# Tuning a minibinder against RuvA

The target is the Holliday junction branch migration complex subunit RuvA from a Nitrospirota bacterium.

Target sequence: MIASLTGRLALKAPTHLVLDVQGVGYEVFIPLSSYYGLPNLSENTSLSVHTHVREDAIQLFGFLTSQEKEAFVLLTSVSGVGPKLALSVLSALPVSDLVSAIQSENVEKLTTVPGIGNKSASRLVLELKDKVGKLHPGLSPAHDSPGQGQDTTFDDALSALVNLGYRPQDAKDALKQVKKCNPEPIALKDMIRESLKELAKR

Starting binder sequence: SEEAERIVEELLKIADEIWPNPELEPLYNAIWEAGENYDEDPEAIRAAIAVARQYLDKYPDIARRIIRLAEELLAEQ

Predicted complex (target, then binder):
Amino acid sequence: MIASLTGRLALKAPTHLVLDVQGVGYEVFIPLSSYYGLPNLSENTSLSVHTHVREDAIQLFGFLTSQEKEAFVLLTSVSGVGPKLALSVLSALPVSDLVSAIQSENVEKLTTVPGIGNKSASRLVLELKDKVGKLHPGLSPAHDSPGQGQDTTFDDALSALVNLGYRPQDAKDALKQVKKCNPEPIALKDMIRESLKELAKR
Amino acid sequence: SEEAERIVEELLKIADEIWPNPELEPLYNAIWEAGENYDEDPEAIRAAIAVARQYLDKYPDIARRIIRLAEELLAEQ
Repeated sequence: MIASLTGRLALKAPTHLVLDVQGVGYEVFIPLSSYYGLPNLSENTSLSVHTHVREDAIQLFGFLTSQEKEAFVLLTSVSGVGPKLALSVLSALPVSDLVSAIQSENVEKLTTVPGIGNKSASRLVLELKDKVGKLHPGLSPAHDSPGQGQDTTFDDALSALVNLGYRPQDAKDALKQVKKCNPEPIALKDMIRESLKELAKR
Repeated sequence: SEEAERIVEELLKIADEIWPNPELEPLYNAIWEAGENYDEDPEAIRAAIAVARQYLDKYPDIARRIIRLAEELLAEQ
């Protein structure tokens, strides 16, 4: 399975792009929100990719963040939600808003997404309300600009702390404090260690 | 019903097969409207059949599958 692609942007459109990876052109479908975050043509970019295999096709879905990719996978796991609809959701809603809407059972918010009616919105709430906690709603890349070079380390540290049994908000707050006190990139193990020290003060 | 929901799931799988072909976008939309509204507005199912019949010449296999499933769905109403 193709999990990521890094290459030159050979074509960009609101719905898809072509990424030239050492002479191989990959067609990648994207949410509209990712289109606005792409560089100019011929510039290099990296995408988090989900490979969707059908009997008659291999389709690549690309995202600027791992959180968007994880949200896409969860959305497409819902009965009656295919790739087009999942892209529409991510085009209309940031991951944090999607998580909030599902956790609060806000069917009305979900129906504001083009192509989502009451049945689809209700299935999303019903099937995902216990699963969206795995998404990291406070780690949206649009909100963490100075730490762009540490995005995966922060996400990995948050996931590790949540797996240790800390509440996601407490883990996020501790990681933010560690990042504030350590503006330069630090290794994953050190970020976890310092965050545990912060959590112990509480 | 459970059988109606299974038929809708099969119809929506066909919708995913035809995406992103732009020629088939009206058919994709008709299938989605039927899946969202079949129990409140069975006319959405009949509309999907009517749209699918327009594709019998160019996309006969896809059109026949949709018509068969939509007729089964209508029978469940």

All structures here are computed, so read every effect on binding as a prediction rather than a measurement.

## Round 1

Problem: The binder's loop residue Pro20 rests against the target's Phe29. How does Pro20Phe alter the interaction?

Solution: The predicted interaction is diminished. Phe20 reaches target Phe29 and Gln59, but the binder's Trp19 loses target Leu87. Proline's rigidity may help position that neighbor.

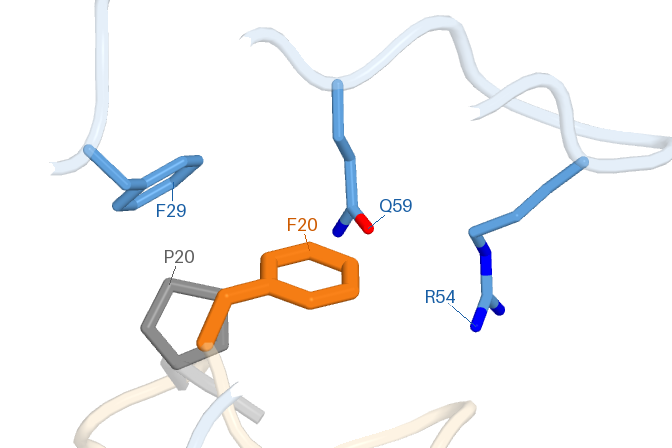
Pro20Phe near target Phe29, Arg54 and Gln59, with the old side chain gray, the new one orange and target residues blue. In every panel, a dashed line is a polar contact in that particular model; the description keeps to bonds found in a majority of the models.

## Round 2

Problem: Asp16, in the binder's first helix, touches target Pro83 and hydrogen-bonds through its backbone to target Arg54. Is binding better with Asp16Lys?

Solution: No, it is predicted to be far worse, and no reliable binding arrangement emerges. A long, positive side chain probably suits this spot near an arginine poorly.

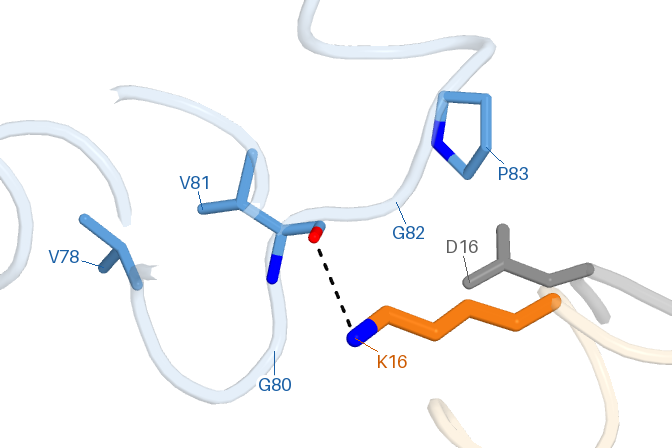
Asp16Lys beside target residues Val78 and Gly80 through Pro83.

## Round 3

Problem: Glu36, in the binder's second helix, touches target Gly117 and hydrogen-bonds to Ser120 and the backbone of Lys119 and Ser120. Would Glu36Asp compromise the binder's hold?

Solution: Yes, the modeled hold loosens. Asp36 engages only Gly117, touching it and bonding to its backbone. The shorter acid apparently cannot reach the start of the target helix, where exposed backbone NH groups welcome negative charge.

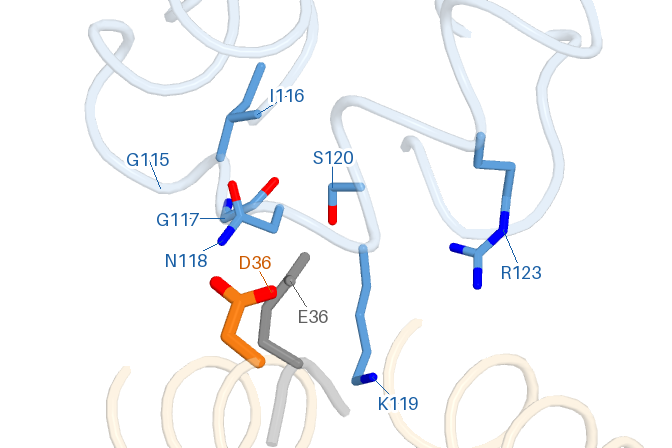
Glu36Asp beside target Gly115 through Ser120 and Arg123.

## Round 4

Problem: In the binder's second helix, Glu25 grazes target Lys84 and Gly35 grazes target Lys119. How do Glu25His and Gly35Ala together change the interaction?

Solution: The computed interaction is greatly diminished, with no convincing placement of the binder. This round alone cannot say which mutation is responsible.

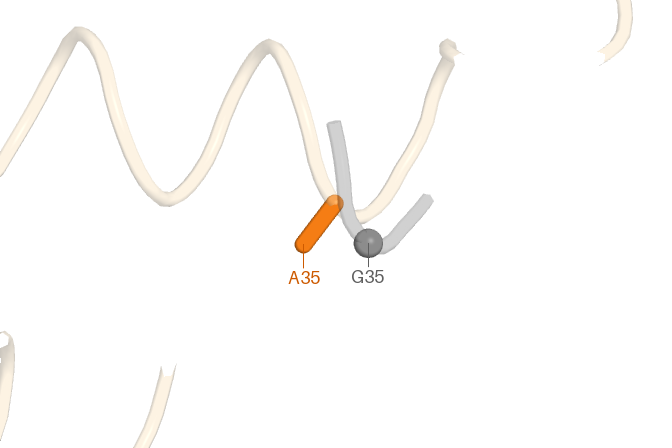
Gly35Ala, with no target residue near enough to draw.

## Round 5

Problem: Binder Pro20 contacts target Phe29, while Asp39, in the second helix, forms a salt bridge with target Lys119. Do Pro20Ala and Asp39Glu improve binding?

Solution: No, predicted binding is worse. Both contacts survive, but binder Tyr38 no longer lies against Lys119. A looser loop or the longer acid could be at fault.

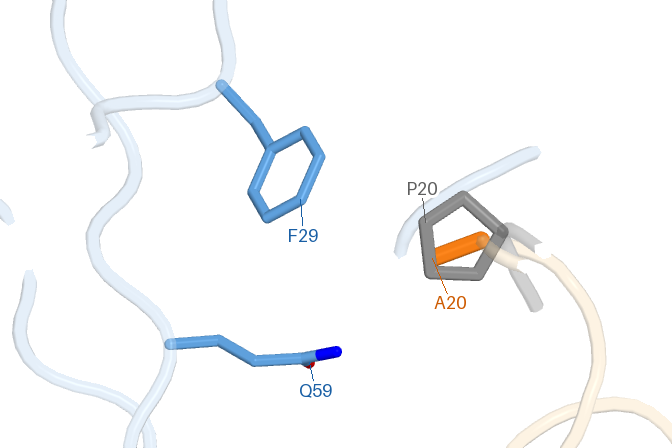
Pro20Ala near target Phe29 and Gln59.

## Round 6

Problem: Tyr38, in the binder's second helix, lies against target Lys119. Is Tyr38His likely to weaken the hold?

Solution: Yes, a weaker hold is expected. His38 hydrogen-bonds to Lys119, binder Glu5 forms a salt bridge with it, and binder Glu36 bonds to the target's Asn118 backbone. These gains may not repay the loss of a broad ring against lysine's carbon chain.

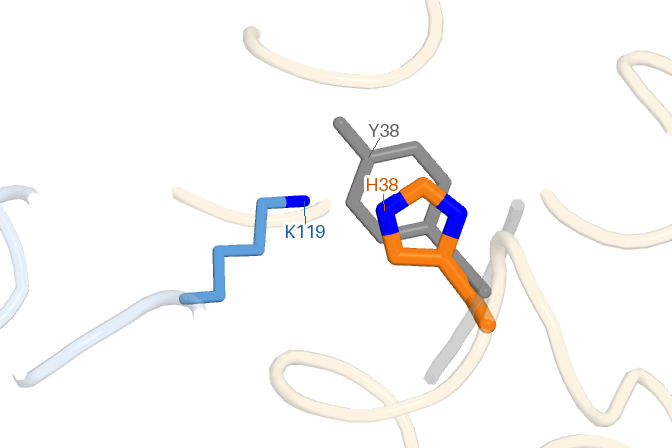
Tyr38His beside target Lys119.

## Round 7

Problem: Binder Glu36 touches target Gly117 and hydrogen-bonds at Lys119 and Ser120. What does Glu36Val do to the interaction?

Solution: The predicted interaction falls sharply, and the binder finds no dependable position. Valine's side chain cannot accept hydrogen bonds, which probably removes an anchor.

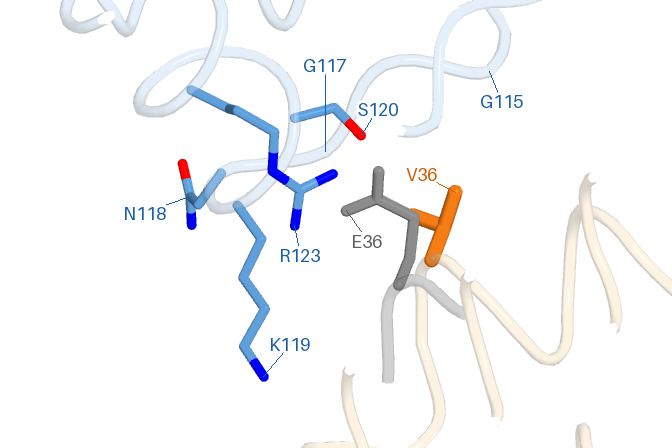
Glu36Val near target Gly115, Gly117 through Ser120, and Arg123.

## Round 8

Problem: The binder's loop residue Trp19 nestles among target Phe29, Phe61, Lys84 and Leu87. Does the binder do better with Trp19Phe?

Solution: No, worse in the prediction. Phe19 keeps Phe61 and Lys84 and adds a backbone hydrogen bond to target Arg54, but loses Phe29 and Leu87. The smaller ring seems unable to span this largely hydrophobic patch.

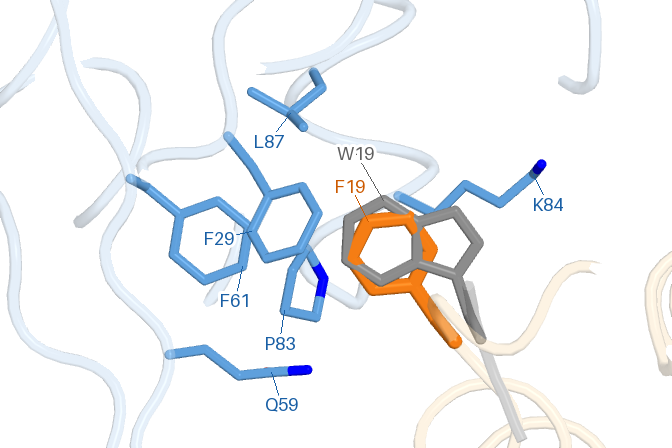
Trp19Phe among target Phe29, Gln59, Phe61, Pro83, Lys84 and Leu87.

## Round 9

Problem: Binder Glu25 only brushes target Lys84. Would Glu25Tyr put the hold at risk?

Solution: Yes, the modeled hold is much weaker. Tyr25 makes no lasting target contact. So faint an original contact hardly explains the drop, though losing a negative charge near Lys84 would also fit the round with histidine here.

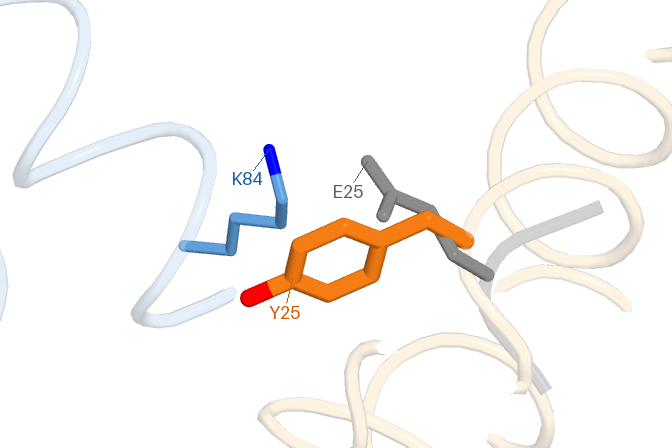
Glu25Tyr near target Lys84.

## Round 10

Problem: Binder Trp19 covers target Phe29, Phe61, Lys84 and Leu87. How does Trp19Ala affect the interaction?

Solution: The computed interaction is severely diminished, leaving no trustworthy arrangement. Alanine costs more than phenylalanine, suggesting that the patch needs a large side chain to fill it.

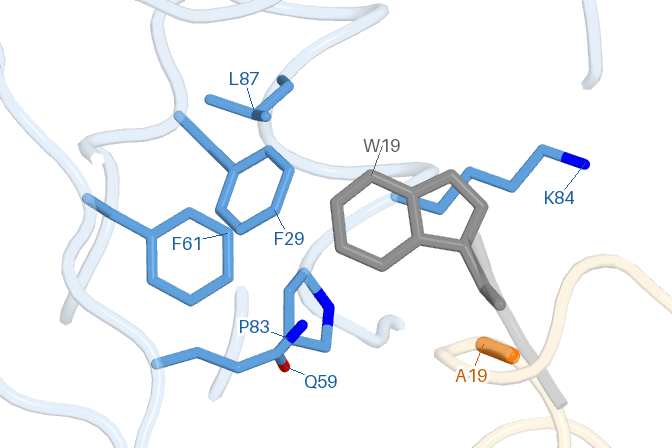
Trp19Ala among target Phe29, Gln59, Phe61, Pro83, Lys84 and Leu87.

## Round 11

Problem: Binder Glu36 engages target Gly117, Lys119 and Ser120. Is binding stronger with Glu36Asn?

Solution: No, it is predicted to be weaker. Asn36 retains just a hydrogen bond to Ser120. Taken with aspartate and valine, this suggests that polarity helps, but glutamate's combination of reach and charge serves best.

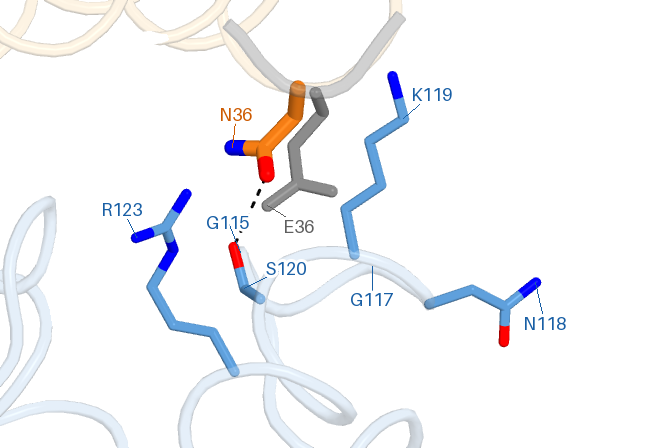
Glu36Asn near target Gly115, Gly117 through Ser120, and Arg123.

## Round 12

Problem: In the binder's first helix, Glu9 skims target Ser79 and Leu12 sits against target Gly80. Would Glu9Leu and Leu12Lys compromise the hold?

Solution: Unlikely; the predicted hold tightens, and this design becomes the parent sequence. Leu9 settles against Ser79, while Lys12 keeps Gly80 and hydrogen-bonds to target Ser120. Binder Glu36 stops resting on target Gly117. Closer packing, the new bond or both could explain the gain.

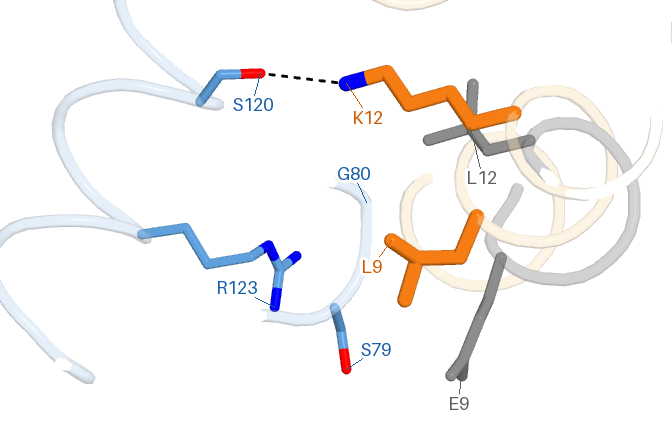
Glu9Leu and Leu12Lys near target Ser79, Gly80, Ser120 and Arg123.

## Round 13

Problem: Binder Gly35 makes only glancing contact with target Lys119. How does Gly35Ala by itself alter the interaction?

Solution: The modeled interaction is enhanced, and Ala35 joins the parent sequence. It has no persistent target contact, so the benefit may come from alanine stabilizing the helix. This points to Glu25His as the trouble in round 4, although the parent sequence then was different.

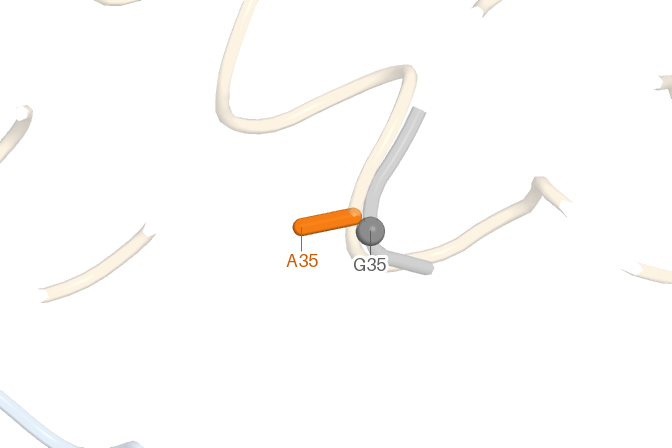
Gly35Ala, with no target residue within drawing range.

## Round 14

Problem: Val8, in the binder's first helix, has no stable contact with the target. Does Val8Asp give better binding?

Solution: Yes, predicted binding improves, and Asp8 enters the parent sequence. It forms a salt bridge with target Arg123, which binder Leu9 now touches too. Binder Glu36 regains contact with target Gly117 and a hydrogen bond to the Lys119 backbone. The charge pair probably steadies this whole region.

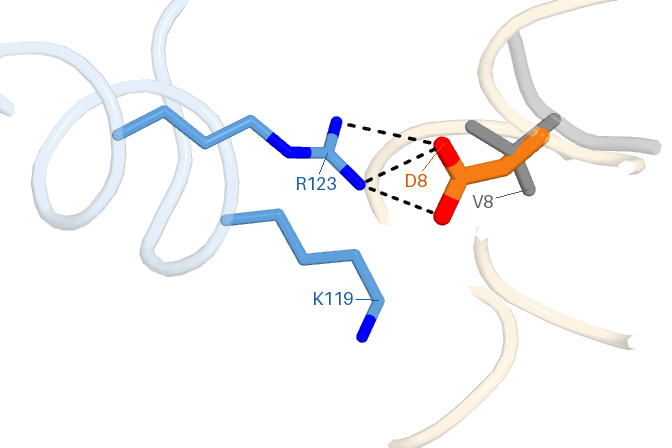
Val8Asp near target Lys119 and Arg123.

## Round 15

Problem: Binder Asp39 pairs its charge with target Lys119. Would Asp39Trp loosen the hold?

Solution: Yes, it is expected to. Trp39 scarcely reaches Lys119, binder Trp32 loses its packing against target Gly115, and binder Glu36 loses its bond to the Lys119 backbone. Bulk appears to be a poor substitute for the salt bridge.

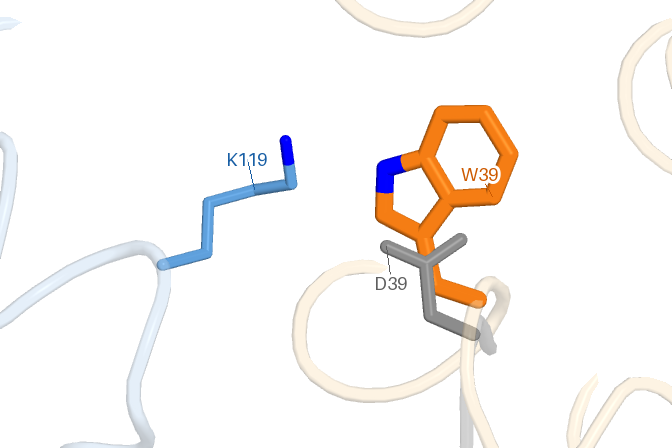
Asp39Trp near target Lys119.

## Round 16

Problem: Binder Lys12 touches target Gly80, hydrogen-bonds to Ser120 and sits near the similarly charged Arg123. How does Lys12Glu change the interaction?

Solution: The predicted interaction is greatly diminished. Glu12 keeps Gly80 and forms a salt bridge with Arg123, but drops the Ser120 bond. Binder Trp19 and Tyr38 lose hydrogen bonds to target Arg54 and Lys119, respectively, and binder Glu36 fits less closely against Ser120. Another acid near the binder's Asp8 and Glu36 may crowd too much negative charge together.

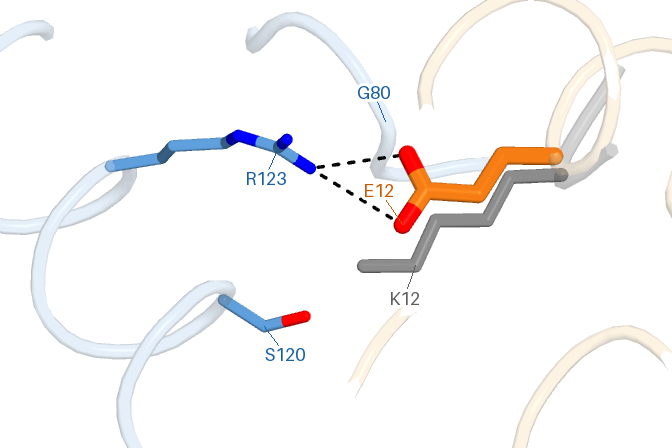
Lys12Glu near target Gly80, Ser120 and Arg123.

## What the predictions favor

The best design carries Val8Asp, Glu9Leu, Leu12Lys and Gly35Ala. It is predicted to bind far better than the start, with a confidently modeled interface.

Final binder sequence: SEEAERIDLELKKIADEIWPNPELEPLYNAIWEAAENYDEDPEAIRAAIAVARQYLDKYPDIARRIIRLAEELLAEQ

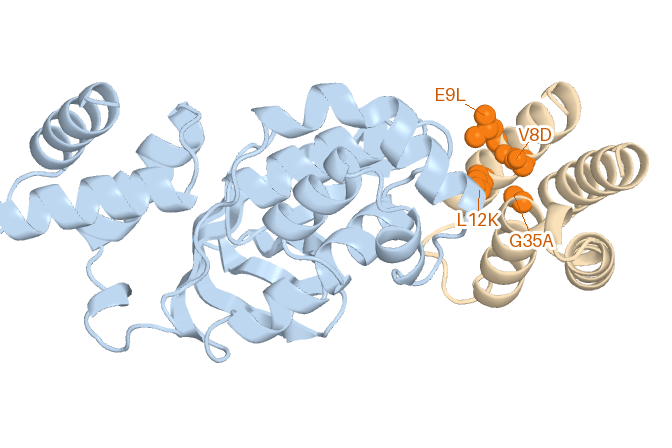
The final complex, with the target pale blue, the binder pale orange and side chains that differ from the start as orange spheres.

The predictions favor a large aromatic side chain, tryptophan, at binder position 19 to cover target Phe29, Phe61, Lys84 and Leu87, with proline beside it at 20. Binder position 36 calls for glutamate, which reaches the target backbone at Gly117, Lys119 and Ser120. Binder Tyr28 and Trp32, never varied, add contacts with target Lys84 and Leu85.

The target's positive residues favor well-placed acids on the binder: Asp8 for Arg123, and Asp39 for Lys119, supported by the ring of Tyr38. Leu9 and Lys12 help as a pair, and alanine suits helix position 35.

The models argue against shrinking binder residues 19, 36 or 38, placing lysine at 16, or swapping the acids at 25 and 39 for aromatic rings. They also disfavor glutamate at 12, where a new salt bridge accompanies losses across the interface.